Student: An arginine stands out amid the hydrophobic side chains of this mostly helical site on an anti-sigma factor antagonist from Deferribacterales.

The target is: MNVKNVNGKNVAYLEGEINAQTGAQVKAEINTLLNKGDSVILSFKSVVYMNSSGLREIIDLFKTASKNKKEVSLCDMNSDIREMFSFTGLDKVFKIYDTEAAAIG

The starting nanobody is: DVQLVESGGGLVQAGGSLRLSCAASGFTFSYGVYYWGRQAPGKGREWVSGIFDYVPYTAYASSVKGRFTISRDNAKNTLYLQMNNLKPEDTALYYCARLDLSDSGNFDWYWGQGTQVTVSS

This is the structural model for those sequences.
Amino acid sequence: MNVKNVNGKNVAYLEGEINAQTGAQVKAEINTLLNKGDSVILSFKSVVYMNSSGLREIIDLFKTASKNKKEVSLCDMNSDIREMFSFTGLDKVFKIYDTEAAAIG
Amino acid sequence: DVQLVESGGGLVQAGGSLRLSCAASGFTFSYGVYYWGRQAPGKGREWVSGIFDYVPYTAYASSVKGRFTISRDNAKNTLYLQMNNLKPEDTALYYCARLDLSDSGNFDWYWGQGTQVTVSS
């Protein structure tokens, strides 16, 4: 997973399919980043597909971050993934930005 | 068999209150999202409020925030929606739903039949 620091904020670039295996890897890597920082932005720009097991892993990393008073925000979702957050109601819980620039602020 | 059964609907005057219940059976508690939705005559389904398994995150549609409260009693396996300060635009068939996030990668949806809420002006 590629991670860049942009204007003092860590942006992690997710890729391809997010499923049980790849989502668990993302969760482990993001938790490691959040041991060292206050926040991370997850970019979905290169994510083509996410299934329910992948979504569970994203929910889990959010729960851990919130418990530890760390911030996770999301950006650059394609329409299918954005709709997934909408029909689950998770768009009411996660900070979701249309673009990376918006997430950085 | 997995079942969700709503109750508590009825006719109420504007400004009144109702408490909806959703009795769940055939589930073990696991990863999921429980929520209330509603469908008004001639309109599409609207997400109203949601709660996550074993983590106390709750969310509300902007149209009901501050008036409605979602809660769950795990011992009774029952989801509730307390509706205060009801308005005629709250008139709808209210249904509860559960989305299970399966290990197989599927989205497993479960729906109740709904309970009618009618708010008169």
């Amino acid at each position: 997973m590629n991670v860049k620091n942009v204007n003092g904020k860590n942006v992690a670039y997710l890729e391809g399919e997010i499923n049980a295996q790849t989502g668990a890897q993302v969760k482990a890597e993001i938790n490691t980043l959040l041991n060292k920082g206050d926040s991370v932005i997850l970019s979905f720009k290169s994510v083509v597909y996410m299934n329910s097991s992948g979504l569970r892993e994203i929910i889990d990393l959010f729960k851990t971050a919130s418990k530890n008073k760390k911030e996770v925000s999301l950006c650059d979702m394609n329409s299918d993934i954005r709709e997934m957050f909408s029909f689950t109601g998770l768009d009411k819980v996660f900070k979701i930005y249309d673009t990376e620039a918006a997430a950085i602020g | 068999d997995v079942q969700l059964v709503e109750s508590g609907g009825g006719l109420v005057q504007a400004g009144g209150s109702l408490r909806l219940s959703c009795a769940a059976s055939g589930f073990t508690f696991s990863y999921g999202v429980y929520y209330w939705g509603r469908q008004a005559p001639g309109k599409g389904r609207e997400w109203v409020s949601g709660i996550f398994d074993y983590v106390p995150y709750t969310a509300y549609a902007s149209s009901v925030k501050g008036r409605f409260t979602i809660s769950r009693d795990n011992a009774k396996n029952t989801l509730y929606l307390q509706m205060n300060n009801l308005k005629p635009e709250d008139t709808a068939l209210y249904y509860c739903a559960r989305l299970d996030l399966s290990d197989s990668g599927n989205f497993d949806w479960y729906w109740g039949q709904g309970t009618q809420v009618t708010v008169s002006s």

Tutor: That is target R56, numbering each chain sequentially rather than by an antibody scheme. All structures and binding effects here are computed and would need confirming by experiment.

Student: In which direction does Y57I push binding?

Tutor: Nowhere; predicted binding stays put, and the start remains the incumbent. This CDR2 tyrosine rests against target F62. Isoleucine keeps that contact and reaches target V93, so the ring seems dispensable.

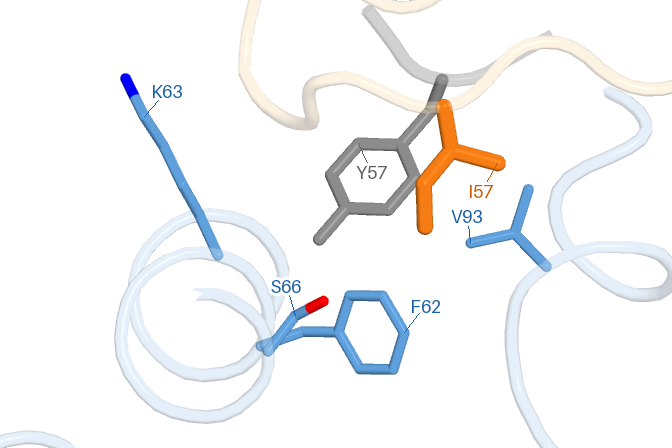
Y57I near target F62, K63, S66 and V93, with the old side chain gray, the new one orange and target residues blue. In every panel, a dashed line is a polar contact in that particular model; the description keeps to bonds found in a majority of the models.

Student: Is the F107P variant a stronger binder or a weaker one?

Tutor: A weaker one, by prediction. In CDR3, F107 nestles among target N51, S52, L55 and M84. Proline removes the aromatic ring and constrains the backbone, and the variant cannot be placed reliably.

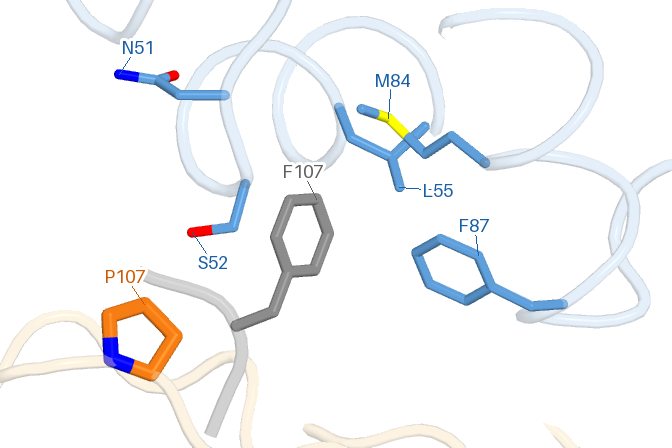
F107P laid onto the earlier pose, beside target N51, S52, L55, M84 and F87.

Student: How would you describe the impact of F29D?

Tutor: Positive, the predictions say, so it joins the incumbent. F29 in CDR1 has no lasting contact, whereas aspartate forms a salt bridge with target R56. That pairing probably explains the gain, although binder D103 loses its own bridge to the arginine.

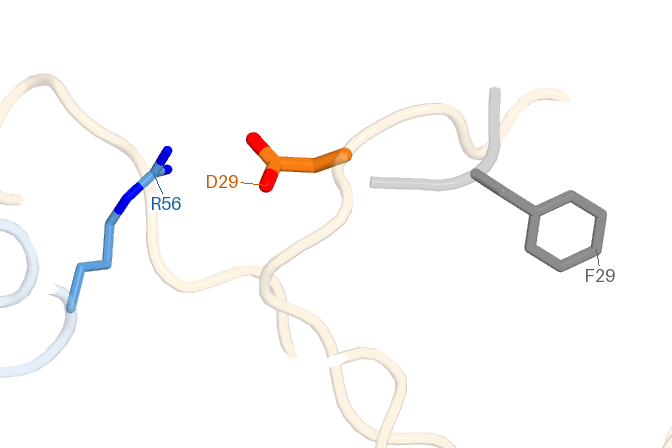
F29D and target R56, with the old binder laid onto the new pose.

Student: Does F107L strengthen binding?

Tutor: No, predicted binding gets far weaker. The incumbent's ring touches target N51, S52, L55, M84, F87 and T88, while leucine yields no trustworthy complex. Hydrophobicity alone apparently cannot replace that broad, flat shape.

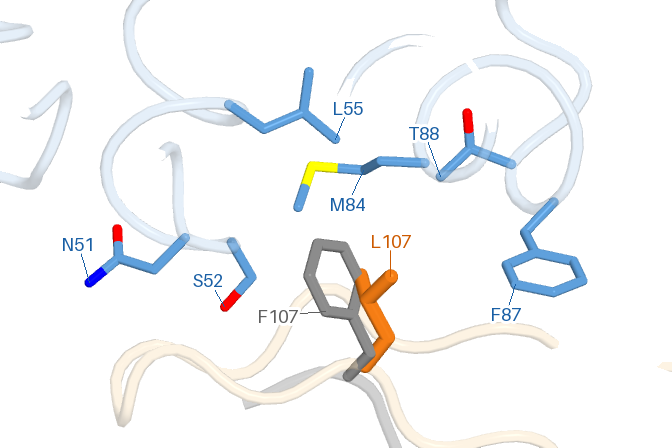
F107L among target N51, S52, L55, M84, F87 and T88.

Student: Describe how a variant with F52V, Y54W and L101E binds.

Tutor: Far more weakly than the incumbent, as modelled. Binder F52 ordinarily meets target G89 and V93, Y54 meets target I59 and L90, and L101 meets target L55 and R56. Shrinking the first, enlarging the second and charging the third leaves the binding mode uncertain, and no single mutation can be blamed.

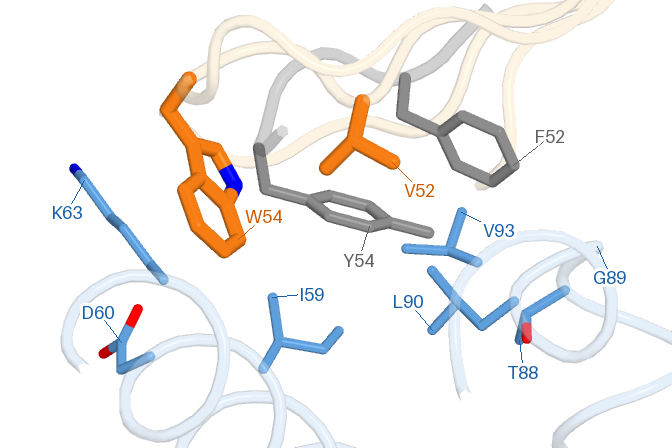
Y54W and F52V near target I59, K63, G89, L90 and V93.

Student: Which way does V55D move binding?

Tutor: Sharply downward, in the prediction. V55 in CDR2 leans on target F62. Aspartate lies against target K63 instead, and binder Y54 loses target I59. A charge probably suits this nonpolar contact poorly, even with a lysine nearby.

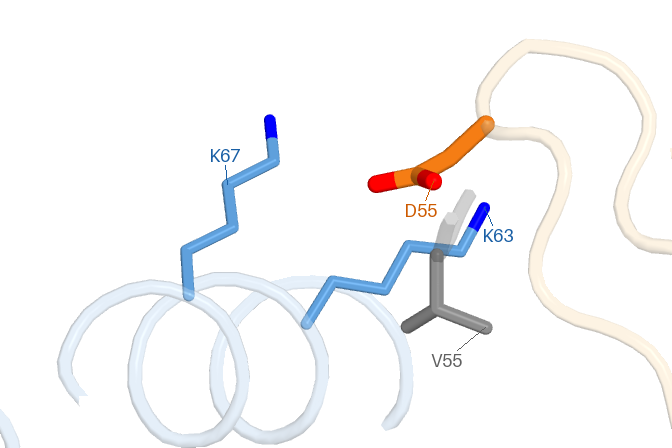
V55D with target K63 and K67, the old binder laid onto the new pose.

Student: Is L99E stronger or weaker than the incumbent?

Tutor: It is predicted to be much weaker. L99 in CDR3 covers target F87 and T88, and glutamate gives no dependable placement. Burying a carboxylate there is likely to be costly.

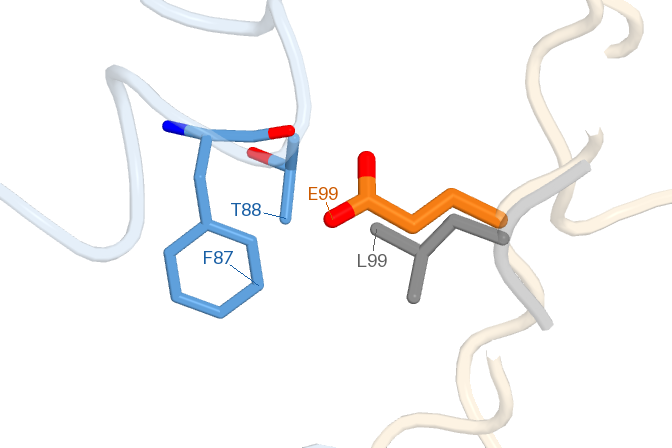
L99E beside target F87 and T88.

Student: What impact does V33Y have?

Tutor: A negligible one is expected, so V33 stays. This CDR1 valine only grazes target T88, whereas tyrosine rests on it and hydrogen-bonds to its backbone. However, binder D29 loses its bridge to target R56, and binder Y31 loses target D60, so gains and losses may cancel.

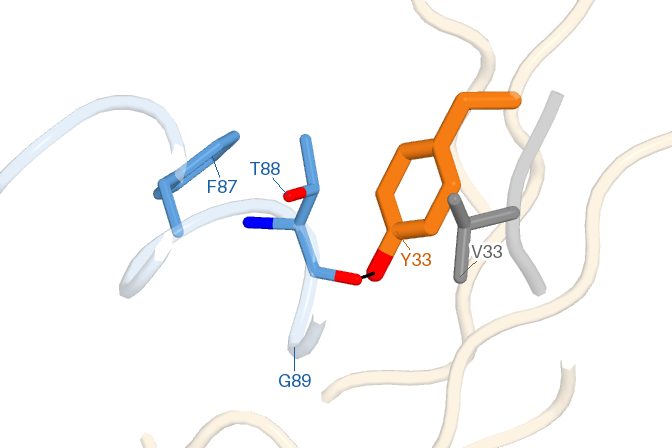
V33Y beside target F87, T88 and G89.

Student: Does Y54F strengthen binding?

Tutor: Yes, predicted binding strengthens, and the incumbent now carries F29D and Y54F. Either ring at this CDR2 position lies against target I59 and L90, so the contacts don't explain the gain. Plausibly, those nonpolar neighbors prefer a ring without a hydroxyl.

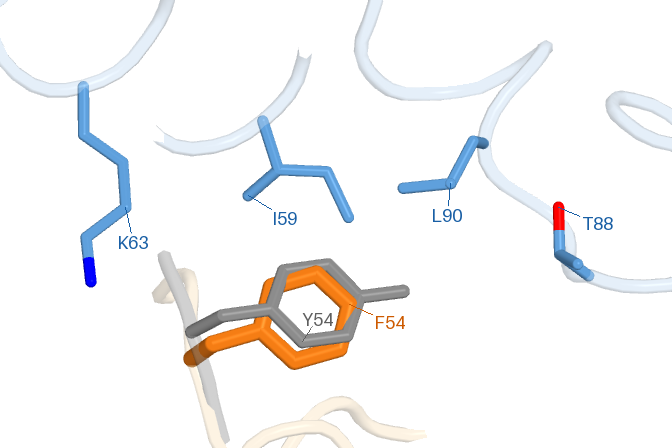
Y54F among target I59, K63, T88 and L90.

Student: How does F107W bind compared with that incumbent?

Tutor: Far more weakly, as computed. Tryptophan keeps target N51, S52, L55 and M84 but not F87. Binder Y35 also loses its hydrogen bond to target F87, and binder F54 loses target L90. The bulkier ring may disturb the surrounding fit.

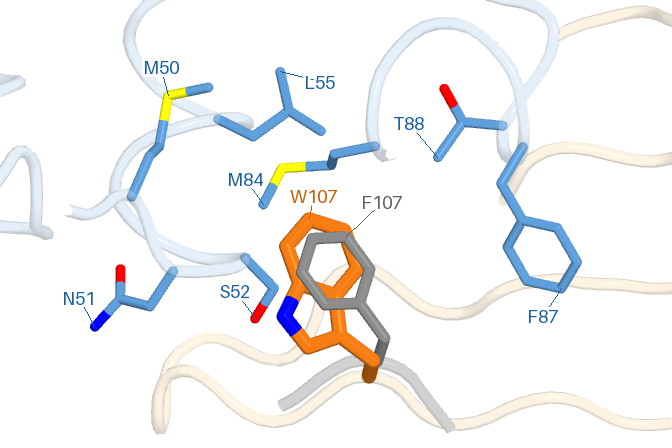
F107W among target N51, S52, L55, M84 and F87.

Student: In which direction does Y31M push binding?

Tutor: Steeply downward, by prediction. Y31 in CDR1 spans target R56, I59 and D60, hydrogen-bonding to the last. Methionine retains only R56, which suggests that both ring and hydroxyl are useful here.

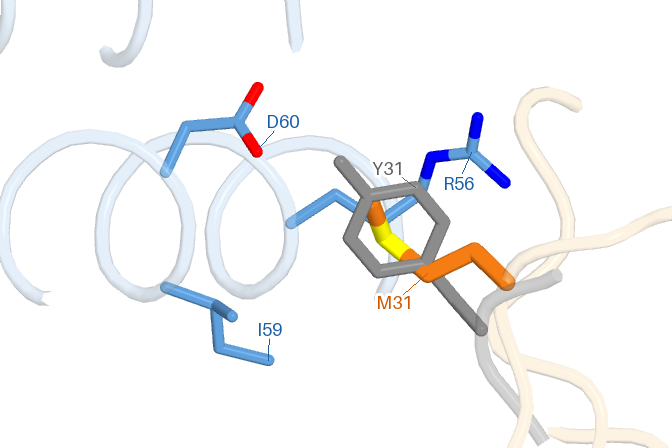
Y31M beside target R56, I59 and D60.

Student: Do F54Y, D103E and F107P together make a stronger binder or a weaker one?

Tutor: A far weaker one in the modelling, with no convincing bound arrangement. The mutations restore the hydroxyl near target I59 and L90, lengthen the acid beside target S53 and R56, and remove the ring from target L55 and M84. Tyrosine at 54 and proline at 107 each fare worse separately, so both probably contribute.

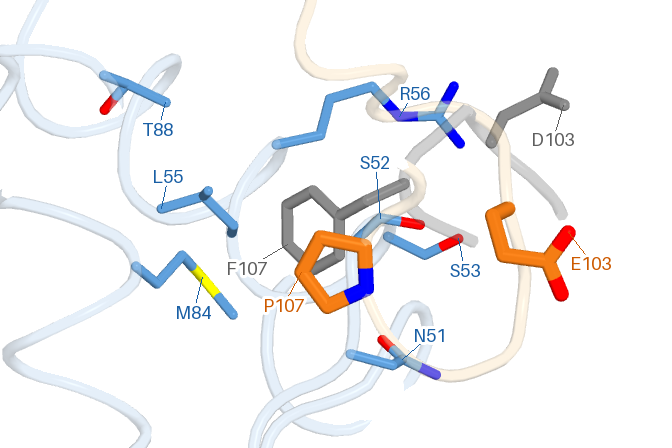
F107P and D103E near target S52, S53, L55, R56 and M84.

Student: How would you describe the combined impact of F54V, S102Y and D103E?

Tutor: Strongly negative, the predictions suggest. Binder V54 loses target I59 and L90, making just a backbone hydrogen bond with target K63. Binder Y102 preserves the backbone bond with target S52, while E103 only brushes target S53 and R56. The missing ring is a plausible cause, but is not isolated.

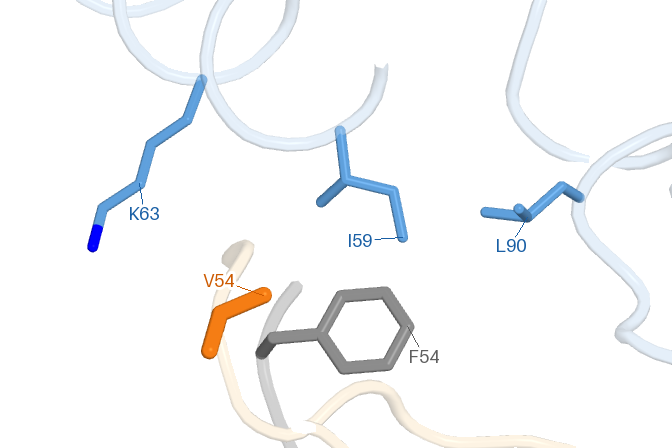
F54V near target I59, K63 and L90.

Student: Does F107K strengthen binding?

Tutor: No, modelled binding gets much weaker. Lysine holds none of the ring's contacts, the nanobody shifts, and binder Y35 loses its hydrogen bonds to the backbone of target F87 and T88. This largely nonpolar patch seems ill suited to a charge.

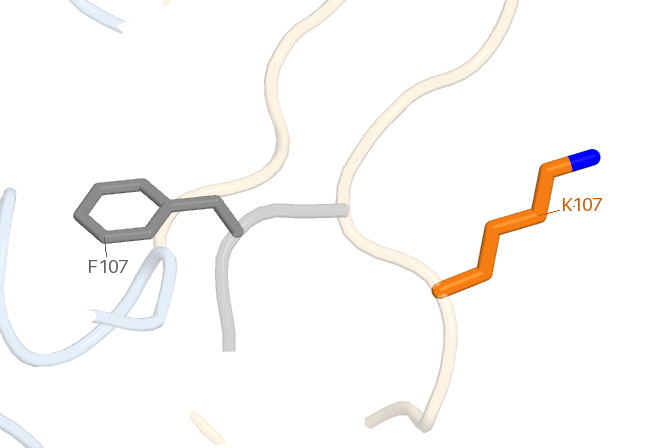
F107K with the old binder laid onto the new pose and no target residue close enough to draw.

Student: Describe how the variant with A59Q, S102G and S104D binds.

Tutor: More tightly, by prediction, so it becomes the incumbent. Binder A59 touches target K92; glutamine keeps that contact and hydrogen-bonds to the backbone of target G89. Binder G102 retains the backbone bond with target S52, while D104 gives up serine's faint contact with target S53. The added hydrogen bond may help, but the credit belongs to the set.

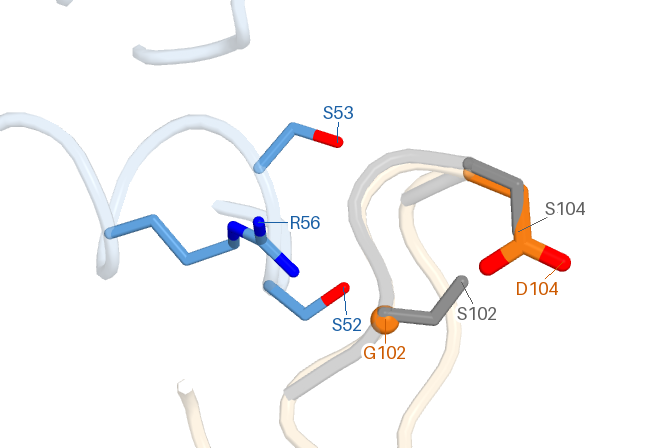
S102G and S104D near target S52, S53 and R56.

Student: Which way does D103E push binding?

Tutor: Neither way; computed binding is about the same, so D103 stays. By now the aspartate only skims target S53 and R56. Glutamate settles against that arginine without a salt bridge, apparently adding little.

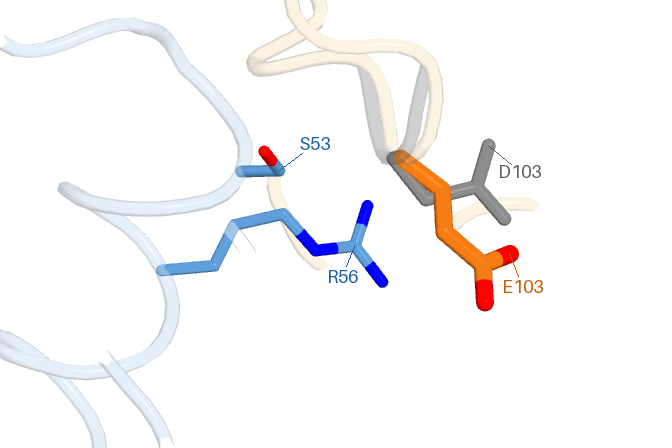
D103E beside target S53 and R56.

Student: Which design is best overall?

Tutor: The one carrying F29D, Y54F, A59Q, S102G and S104D. It is predicted to bind far better than the start, with a confidently modelled interface.

Its sequence is: DVQLVESGGGLVQAGGSLRLSCAASGFTDSYGVYYWGRQAPGKGREWVSGIFDFVPYTQYASSVKGRFTISRDNAKNTLYLQMNNLKPEDTALYYCARLDLGDDGNFDWYWGQGTQVTVSS

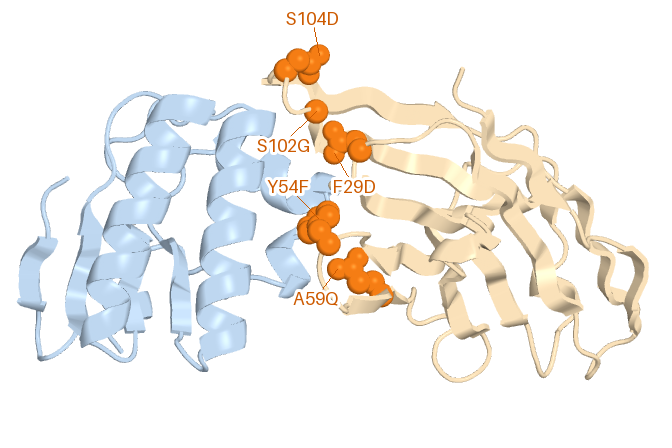
The final complex, with the target pale blue, the binder pale orange and side chains that differ from the start as orange spheres.

Student: What does this target want from a binder?

Tutor: The predictions favor well-fitted hydrophobic side chains: binder F107 against target L55, M84 and F87, F54 against target I59 and L90, L99 over target F87 and T88, and V55 on target F62. Around these, they favor specific polar partners: binder D29 for target R56, and Y31 for target D60. Binder Y35 and Q59 also bond to the target's backbone, and CDR3 makes backbone hydrogen bonds with target S52, though these contributions are not isolated.

Binder positions 33, 57 and 103 tolerate the single mutations tried, without benefit. The predictions argue against acids at 55 or 99, methionine at 31, and a hydroxyl on the ring at 54. At 107, smaller, larger and charged replacements all fall short of phenylalanine.